The target was an HTH hxlR-type domain-containing protein from Bacteroidota.

Target sequence: MPLKRGYNDCIKTIIPVRDFLDVMSGKWKFPIIVSIGVGNDRFVDIQESIPGITPKVLAKELKELEKHQLIKRTVLSEYPVKIIYTHEPYADTLTPIIYAMKDWGINHRKKVIGT

Starting minibinder sequence: SSHPNSLLGFIFDLAVDSQDIKSIKKMLKKPLTPKQSKLLLEMVEEYIKSNNDPKIKEELMEAYAEALSQ

In silico complex, binder last:
Amino acid sequence: MPLKRGYNDCIKTIIPVRDFLDVMSGKWKFPIIVSIGVGNDRFVDIQESIPGITPKVLAKELKELEKHQLIKRTVLSEYPVKIIYTHEPYADTLTPIIYAMKDWGINHRKKVIGT
Amino acid sequence: SSHPNSLLGFIFDLAVDSQDIKSIKKMLKKPLTPKQSKLLLEMVEEYIKSNNDPKIKEELMEAYAEALSQ
Repeated sequence: MPLKRGYNDCIKTIIPVRDFLDVMSGKWKFPIIVSIGVGNDRFVDIQESIPGITPKVLAKELKELEKHQLIKRTVLSEYPVKIIYTHEPYADTLTPIIYAMKDWGINHRKKVIGT
Repeated sequence: SSHPNSLLGFIFDLAVDSQDIKSIKKMLKKPLTPKQSKLLLEMVEEYIKSNNDPKIKEELMEAYAEALSQ
């Protein structure tokens, strides 16, 4: 059973929030997760759904999402090659975070822009 | 309605907020688990009942019926 640490240093206790940001940082991961969720399971379909993303960037982001167990890459056939991307069940744990971020963004935009 | 532990529910809410019927139709064609399929069908049914646009309601009803036939 690990000792509790950092209780007298609130700055160090924020480290798990930084760990989350390290996983979900950048402008592409949430759009990719949403694209897969609406049913874009092929690389080309995901790319076409997200304006401005390049194949190189998409390939990198998909690999990172797979590494963190948020999506699964499945090879369905090899002749011709058919690869699909789907959510992992672990991705459901992002749901309350995403709702909170969306709500905060909406309220912040009203505060700054008035709409 | 919101489903705070379901990413499928969040994505459906995004589609409803933007009236993105094309995405809702695409979601209905996904290979979903039985639990996910039941949840999605319930959310679509609720959206059909609450929507005031007859054209959207008709389009959603057709997609809903097609999903049930599979």

All structures and outcomes here were computed, with a predicted interface rather than an experiment deciding each verdict.

The first mutant was F10D+K26N. Binder F10 had rested against target I98, Y99 and K102, while binder K26 lay on target G39 and N40, hydrogen bonding to the latter. Computed binding went down sharply, and the starting design remained the baseline. No reliable pose emerged. A charge in a largely nonpolar contact was a plausible cause, though shortening residue 26 may also have mattered.

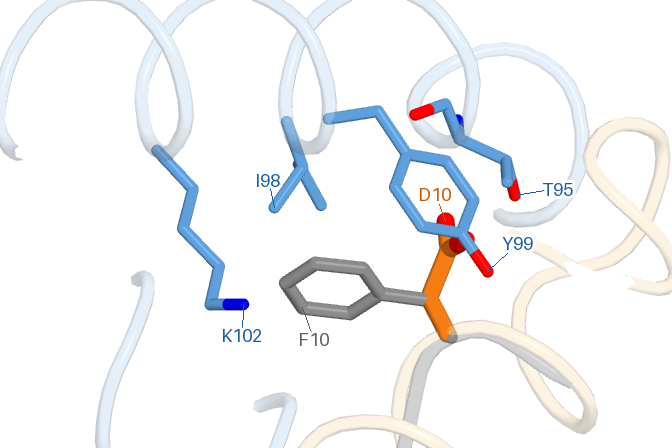
F10D is laid onto the earlier pose, with the old side chain gray, the new one orange, and target T95, I98, Y99 and K102 blue. In every panel, a dashed line is a polar contact in that particular model; the description keeps to bonds found in a majority of the models.

S2A+K26M changed a loop serine that grazed target Y99 and the second-helix lysine on target G39 and N40. The modelled interface improved, and both swaps entered the baseline. Binder A2 stayed peripheral, while M26 settled against target V38. Covering that nonpolar side chain may have outweighed the lost hydrogen bond, although neither swap was tested alone.

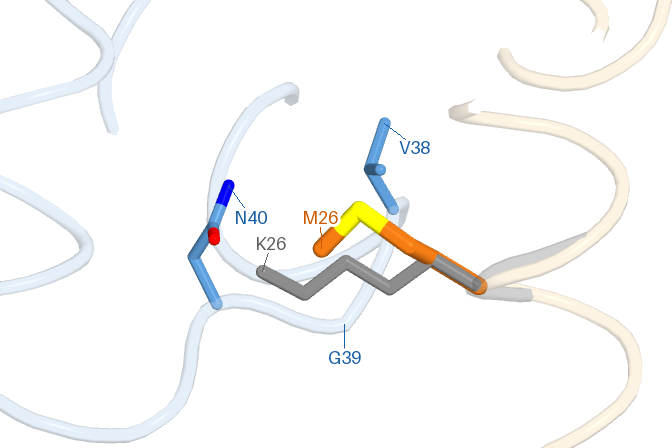
K26M is shown with target V38, G39 and N40.

S6N+M26I replaced a loop serine at the fringe of target D92 and T95, and the methionine on target V38. The calculation strongly disfavored the pair, so neither was kept. Binder N6 remained marginal and I26 met target G39 instead. Binder H3 and P4 gained contact with target Y99, but binder M27 lost its backbone hydrogen bond to target V38, and binder F10 and K30 also lost packing. The branched isoleucine may have shifted how the second helix sat.

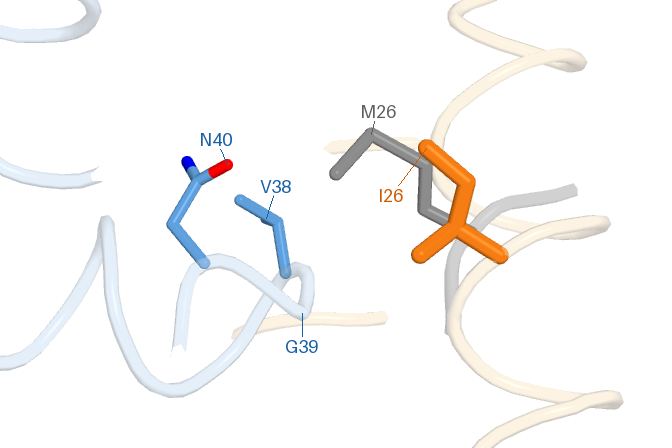
M26I appears beside target V38, G39 and N40.

In P4R+I11V, the original loop proline had skimmed target T95, P96 and Y99, and the first-helix isoleucine had sat against target V34, G37 and V38. Computed binding went up, making this the baseline. Binder R4 lay against target Y99, and the smaller V11 kept the isoleucine's partners. Arginine suits aromatic surfaces, but an easier fit for valine could also have explained the gain.

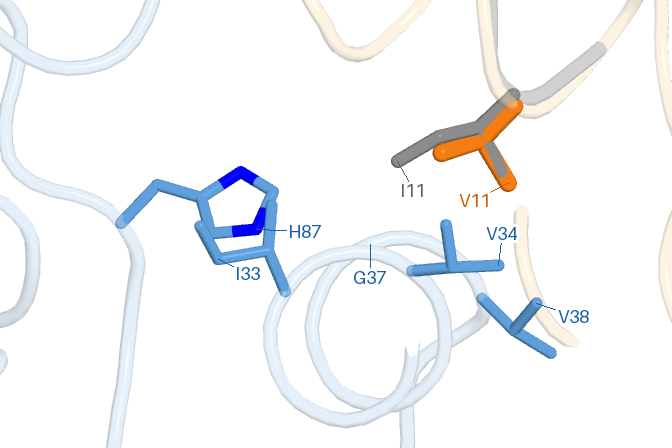
I11V is shown among target I33, V34, G37, V38 and H87.

L7V+M27Q altered a leucine nestled against target I33, H87 and A91, and a methionine that held target V38 through packing and a backbone hydrogen bond. The modelled interface deteriorated greatly, and the baseline stood. Binder V7 traded target A91 for V34, while binder Q27 found no lasting partner. Binder V11, L14 and S23 lost contacts too, although K30 gained a hydrogen bond to target N40. Shorter reach at position 7 and polarity at 27 may both have loosened the nonpolar fit.

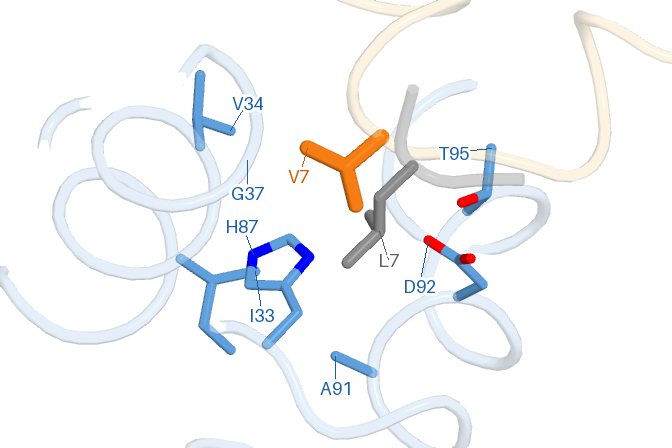
L7V appears with target residues including I33, V34, H87 and A91.

N5G+F10L exchanged an asparagine that brushed target D92, T95 and P96, and the phenylalanine on target I98, Y99 and K102. The swaps were predicted to be tolerated, but were not adopted. Binder G5 stayed at the margin, and L10 retained target I98 and Y99. An aromatic ring therefore seemed dispensable at position 10 if the side chain stayed hydrophobic.

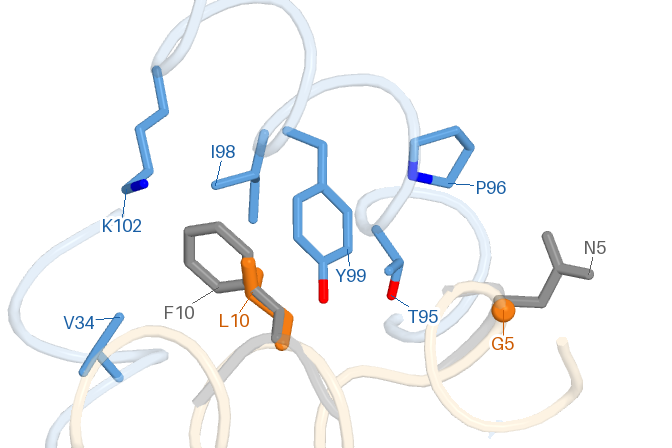
F10L+N5G is shown near target T95, I98, Y99 and K102.

D13G+M27I removed an aspartate hydrogen bonded to target Y99 and replaced the methionine that bonded to the backbone of target V38. Computed binding fell steeply, leaving the baseline unchanged. Binder G13 made no persistent contact, and I27 still touched target V38 but without the backbone bond. Losing both hydrogen bonds was a likely cause, and glycine may also have weakened the first helix.

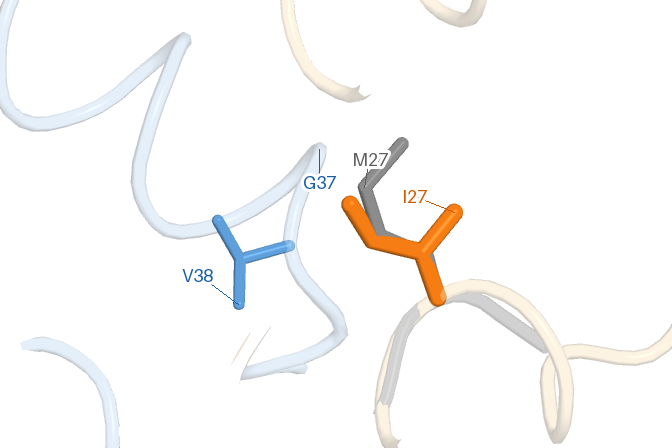
M27I appears next to target G37 and V38.

H3S+R4Y involved two loop residues, a histidine just in reach of target Y99 and the arginine lying against it. This mutant was disfavored by the calculation and set aside. Binder S3 and Y4 made much the same contacts as their predecessors, so the contacts did not explain the decline.

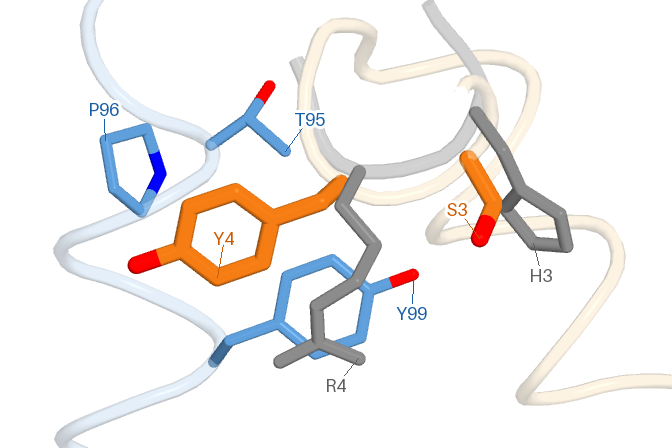
R4Y+H3S is shown with target T95, P96 and Y99.

Before L14Q+K30Q, the leucine had bridged target V34 and K102, while the lysine lay along target G37 and G39 and hydrogen bonded to the G37 backbone. The pair was predicted to be very damaging and was dropped. Binder Q14 hydrogen bonded to target K102 but left V34, and binder F10 lost target K102. Binder Q30 kept the backbone bond with less packing. A new polar link apparently could not replace the lost nonpolar contact.

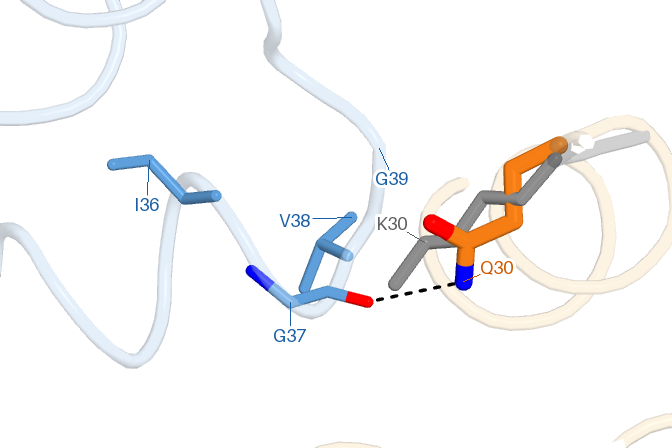
K30Q appears alongside target I36, G37, V38 and G39.

L14V+K30H varied the same leucine, on target V34 and K102, and the same lysine, on target G37 and G39. Computed binding went far down, and the baseline held. Binder V14 scarcely reached target K102, and binder H30 hydrogen bonded to target D41 instead of G37. Binder R4 gained a salt bridge to target D103. Valine was probably too short despite being hydrophobic, though the lost backbone bond offered another explanation.

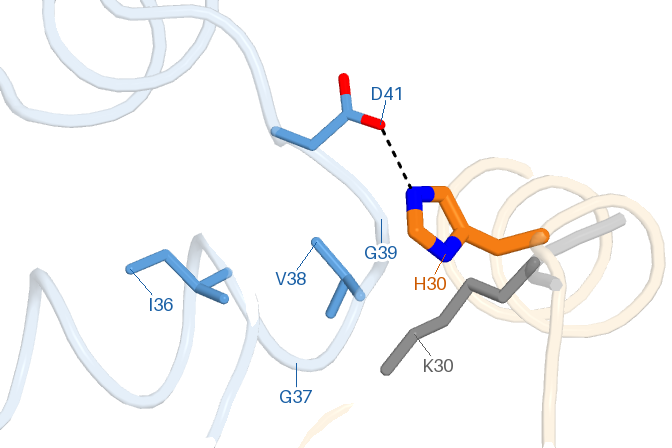
K30H is shown with target G37, G39 and D41.

R4Y+L14E replaced the arginine on target Y99 and the leucine on target V34 and K102. The modelled interface deteriorated severely, so neither swap was retained. Binder Y4 stayed on target Y99, and binder E14 formed a salt bridge with target K102 but gave up V34. Binder F10 lost target K102, and binder M26 slid from target V38 to G39. Every replacement of L14 had lost target V34, suggesting that this contact mattered, although each came with a second swap.

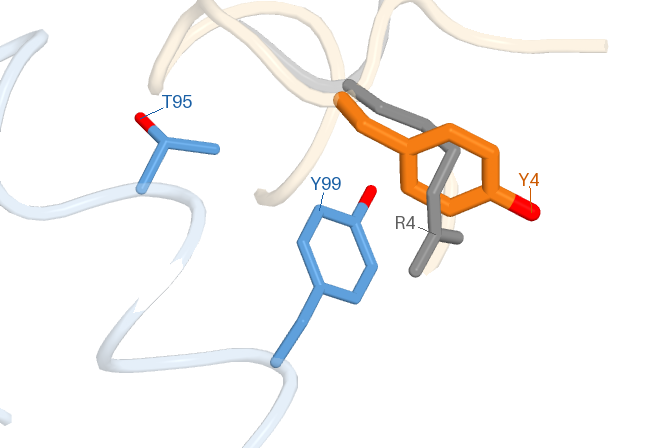
R4Y appears beside target T95 and Y99.

L7F+D13F put phenylalanines in place of the leucine on target I33, H87 and A91 and the aspartate bonded to target Y99. The calculation heavily disfavored the mutant, which was discarded. It could not be placed on the target with confidence. A rigid ring may have crowded position 7, and phenylalanine could not supply the aspartate's hydrogen bond.

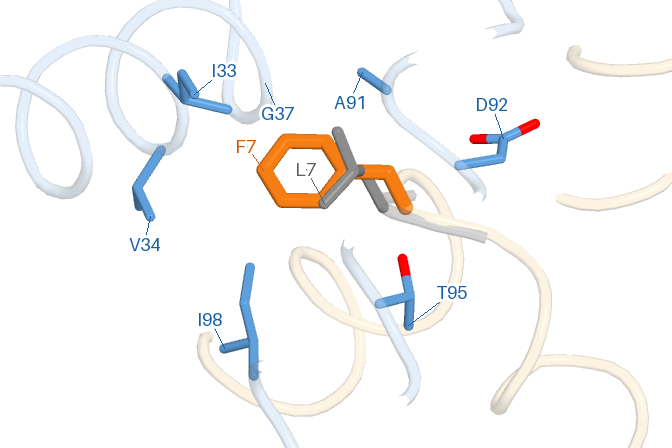
L7F is shown among target residues including I33, A91, D92 and T95.

R4K+N5F changed the arginine against target Y99 and the asparagine at the edge of target D92, T95 and P96. Computed binding held about level, and the baseline was kept. Binder K4 preserved the tyrosine contact, while F5 hardly engaged the target. Another long, positive side chain seemed able to stand in for arginine.

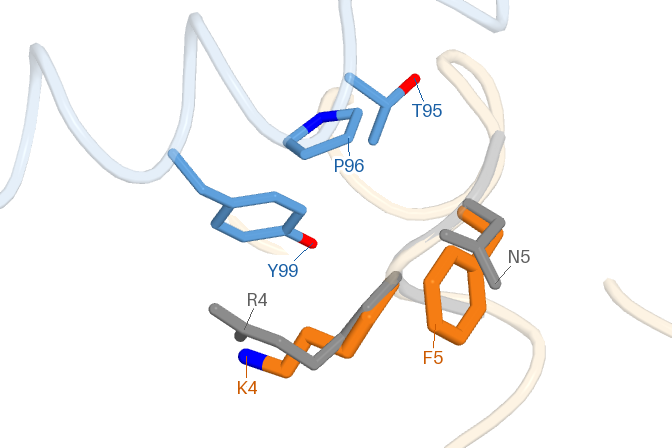
R4K+N5F appears with target T95, P96 and Y99.

In L7M+F10L, the old leucine had contacted target I33, H87 and A91, with backbone hydrogen bonds to D92 and T95, and the phenylalanine had covered target I98, Y99 and K102. The combination was predicted to be advantageous and became the baseline. Binder M7 added packing against target L94 and T95, and binder L10 met target T95, I98 and Y99. The backbone bond to target T95 now came from binder R4. Methionine's flexible reach may have filled the site better, as F10L had brought no gain alongside N5G, but the swaps could have cooperated.

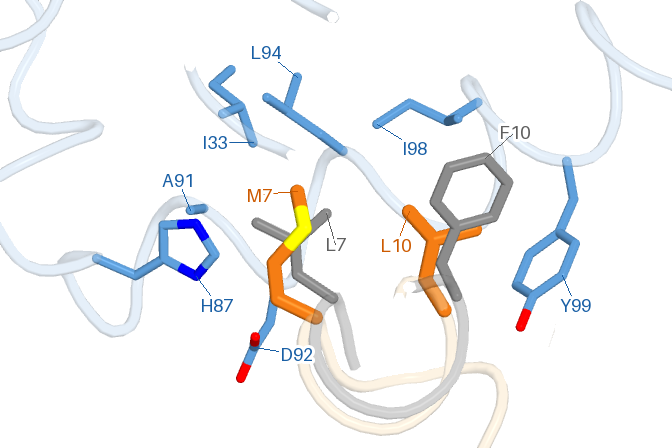
L7M+F10L is shown with target I33, H87, A91, L94, I98 and Y99.

M7H+L10F replaced the methionine lodged among target I33, H87, A91, L94 and T95, and the leucine on target T95, I98 and Y99. Computed binding dropped drastically, and the baseline stayed. No dependable pose was found. Since phenylalanine had been accommodated at position 10 before, the likelier cause was a polar, rigid histidine in a mostly hydrophobic site.

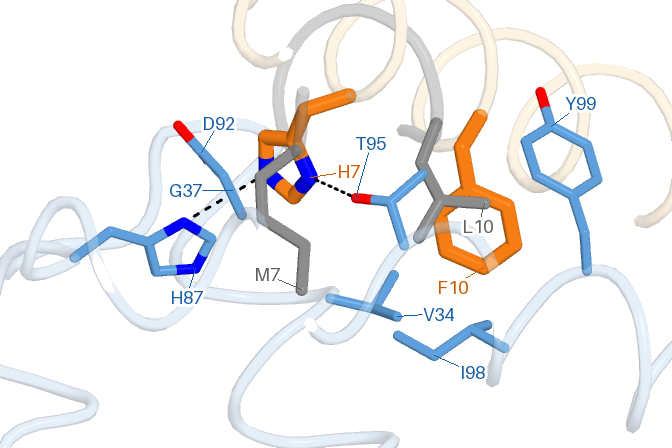
M7H+L10F appears near target H87, D92, T95, I98 and Y99.

M26K+K30R altered the methionine on target V38 and the lysine along target G37 and G39. The modelled interface was essentially as good as before, and the swaps were not carried forward. Binder K26 spanned target V38, G39 and N40, while binder R30 kept the bond to the target G37 backbone and also reached V38. These long side chains probably preserved the contacts that counted.

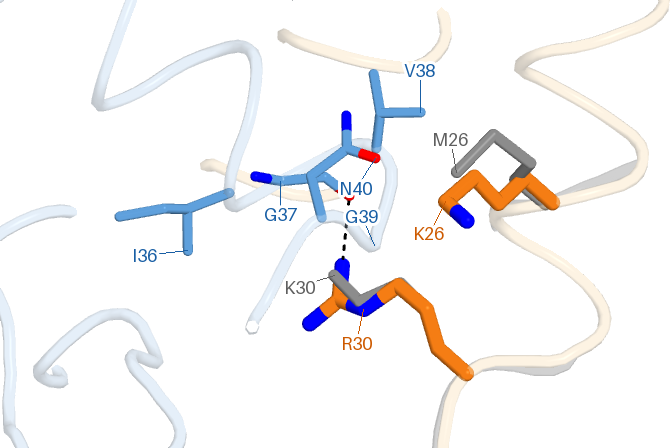
K30R+M26K is shown beside target G37, V38, G39 and N40.

S23A+M26K changed two second-helix residues that both leaned on target V38. The calculation had no clear preference, so the baseline remained. Binder A23 and K26 both kept that contact, with the lysine extending to target G39 and N40. Lysine's hydrocarbon stem apparently could cover the valine too, a caution against crediting the earlier S2A+K26M gain to methionine alone.

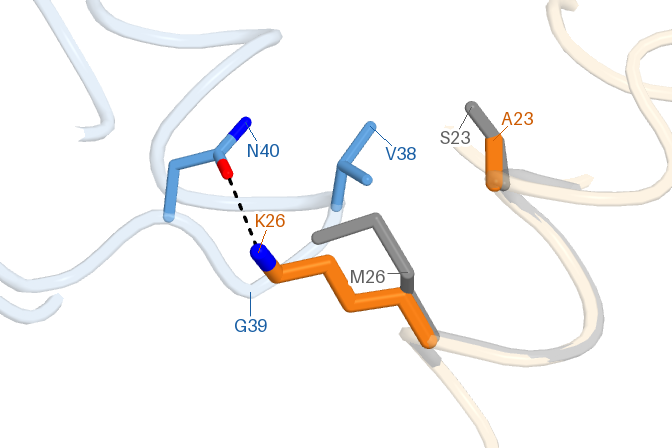
M26K+S23A appears with target V38, G39 and N40.

The best design overall carried S2A+P4R+L7M+F10L+I11V+K26M. Its computed binding was far above that of the start, and its interface was confidently predicted.

Final sequence: SAHRNSMLGLVFDLAVDSQDIKSIKMMLKKPLTPKQSKLLLEMVEEYIKSNNDPKIKEELMEAYAEALSQ

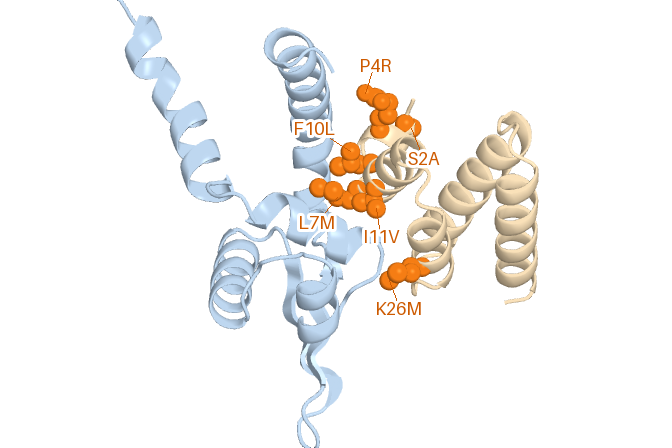
The whole final complex is shown with the target pale blue, the binder pale orange and the side chains that differ from the start as orange spheres.

The predictions favored a hydrophobic face on the binder's first helix. It had a flexible methionine at position 7 against target I33, H87, A91 and L94, leucine or phenylalanine at 10 on target I98 and Y99, valine at 11 by target G37 and V38, and leucine at 14 reaching target V34. Around that face, binder D13 hydrogen bonded to target Y99, arginine or lysine at 4 lay against the same ring, and binder D17, never varied, paired with target K102.

Near target V38, the calculation favored binder M27 with its backbone hydrogen bond, and lysine or arginine at 30 bonded to the target G37 backbone. It accepted serine or alanine at binder position 23 and methionine or lysine at 26. With the caveat that swaps always came in pairs, the predictions argued against rings or valine at 7, aspartate at 10, glycine or phenylalanine at 13, shorter or polar residues at 14, isoleucine at 26 or 27, and trading nonpolar packing for a new hydrogen bond or salt bridge.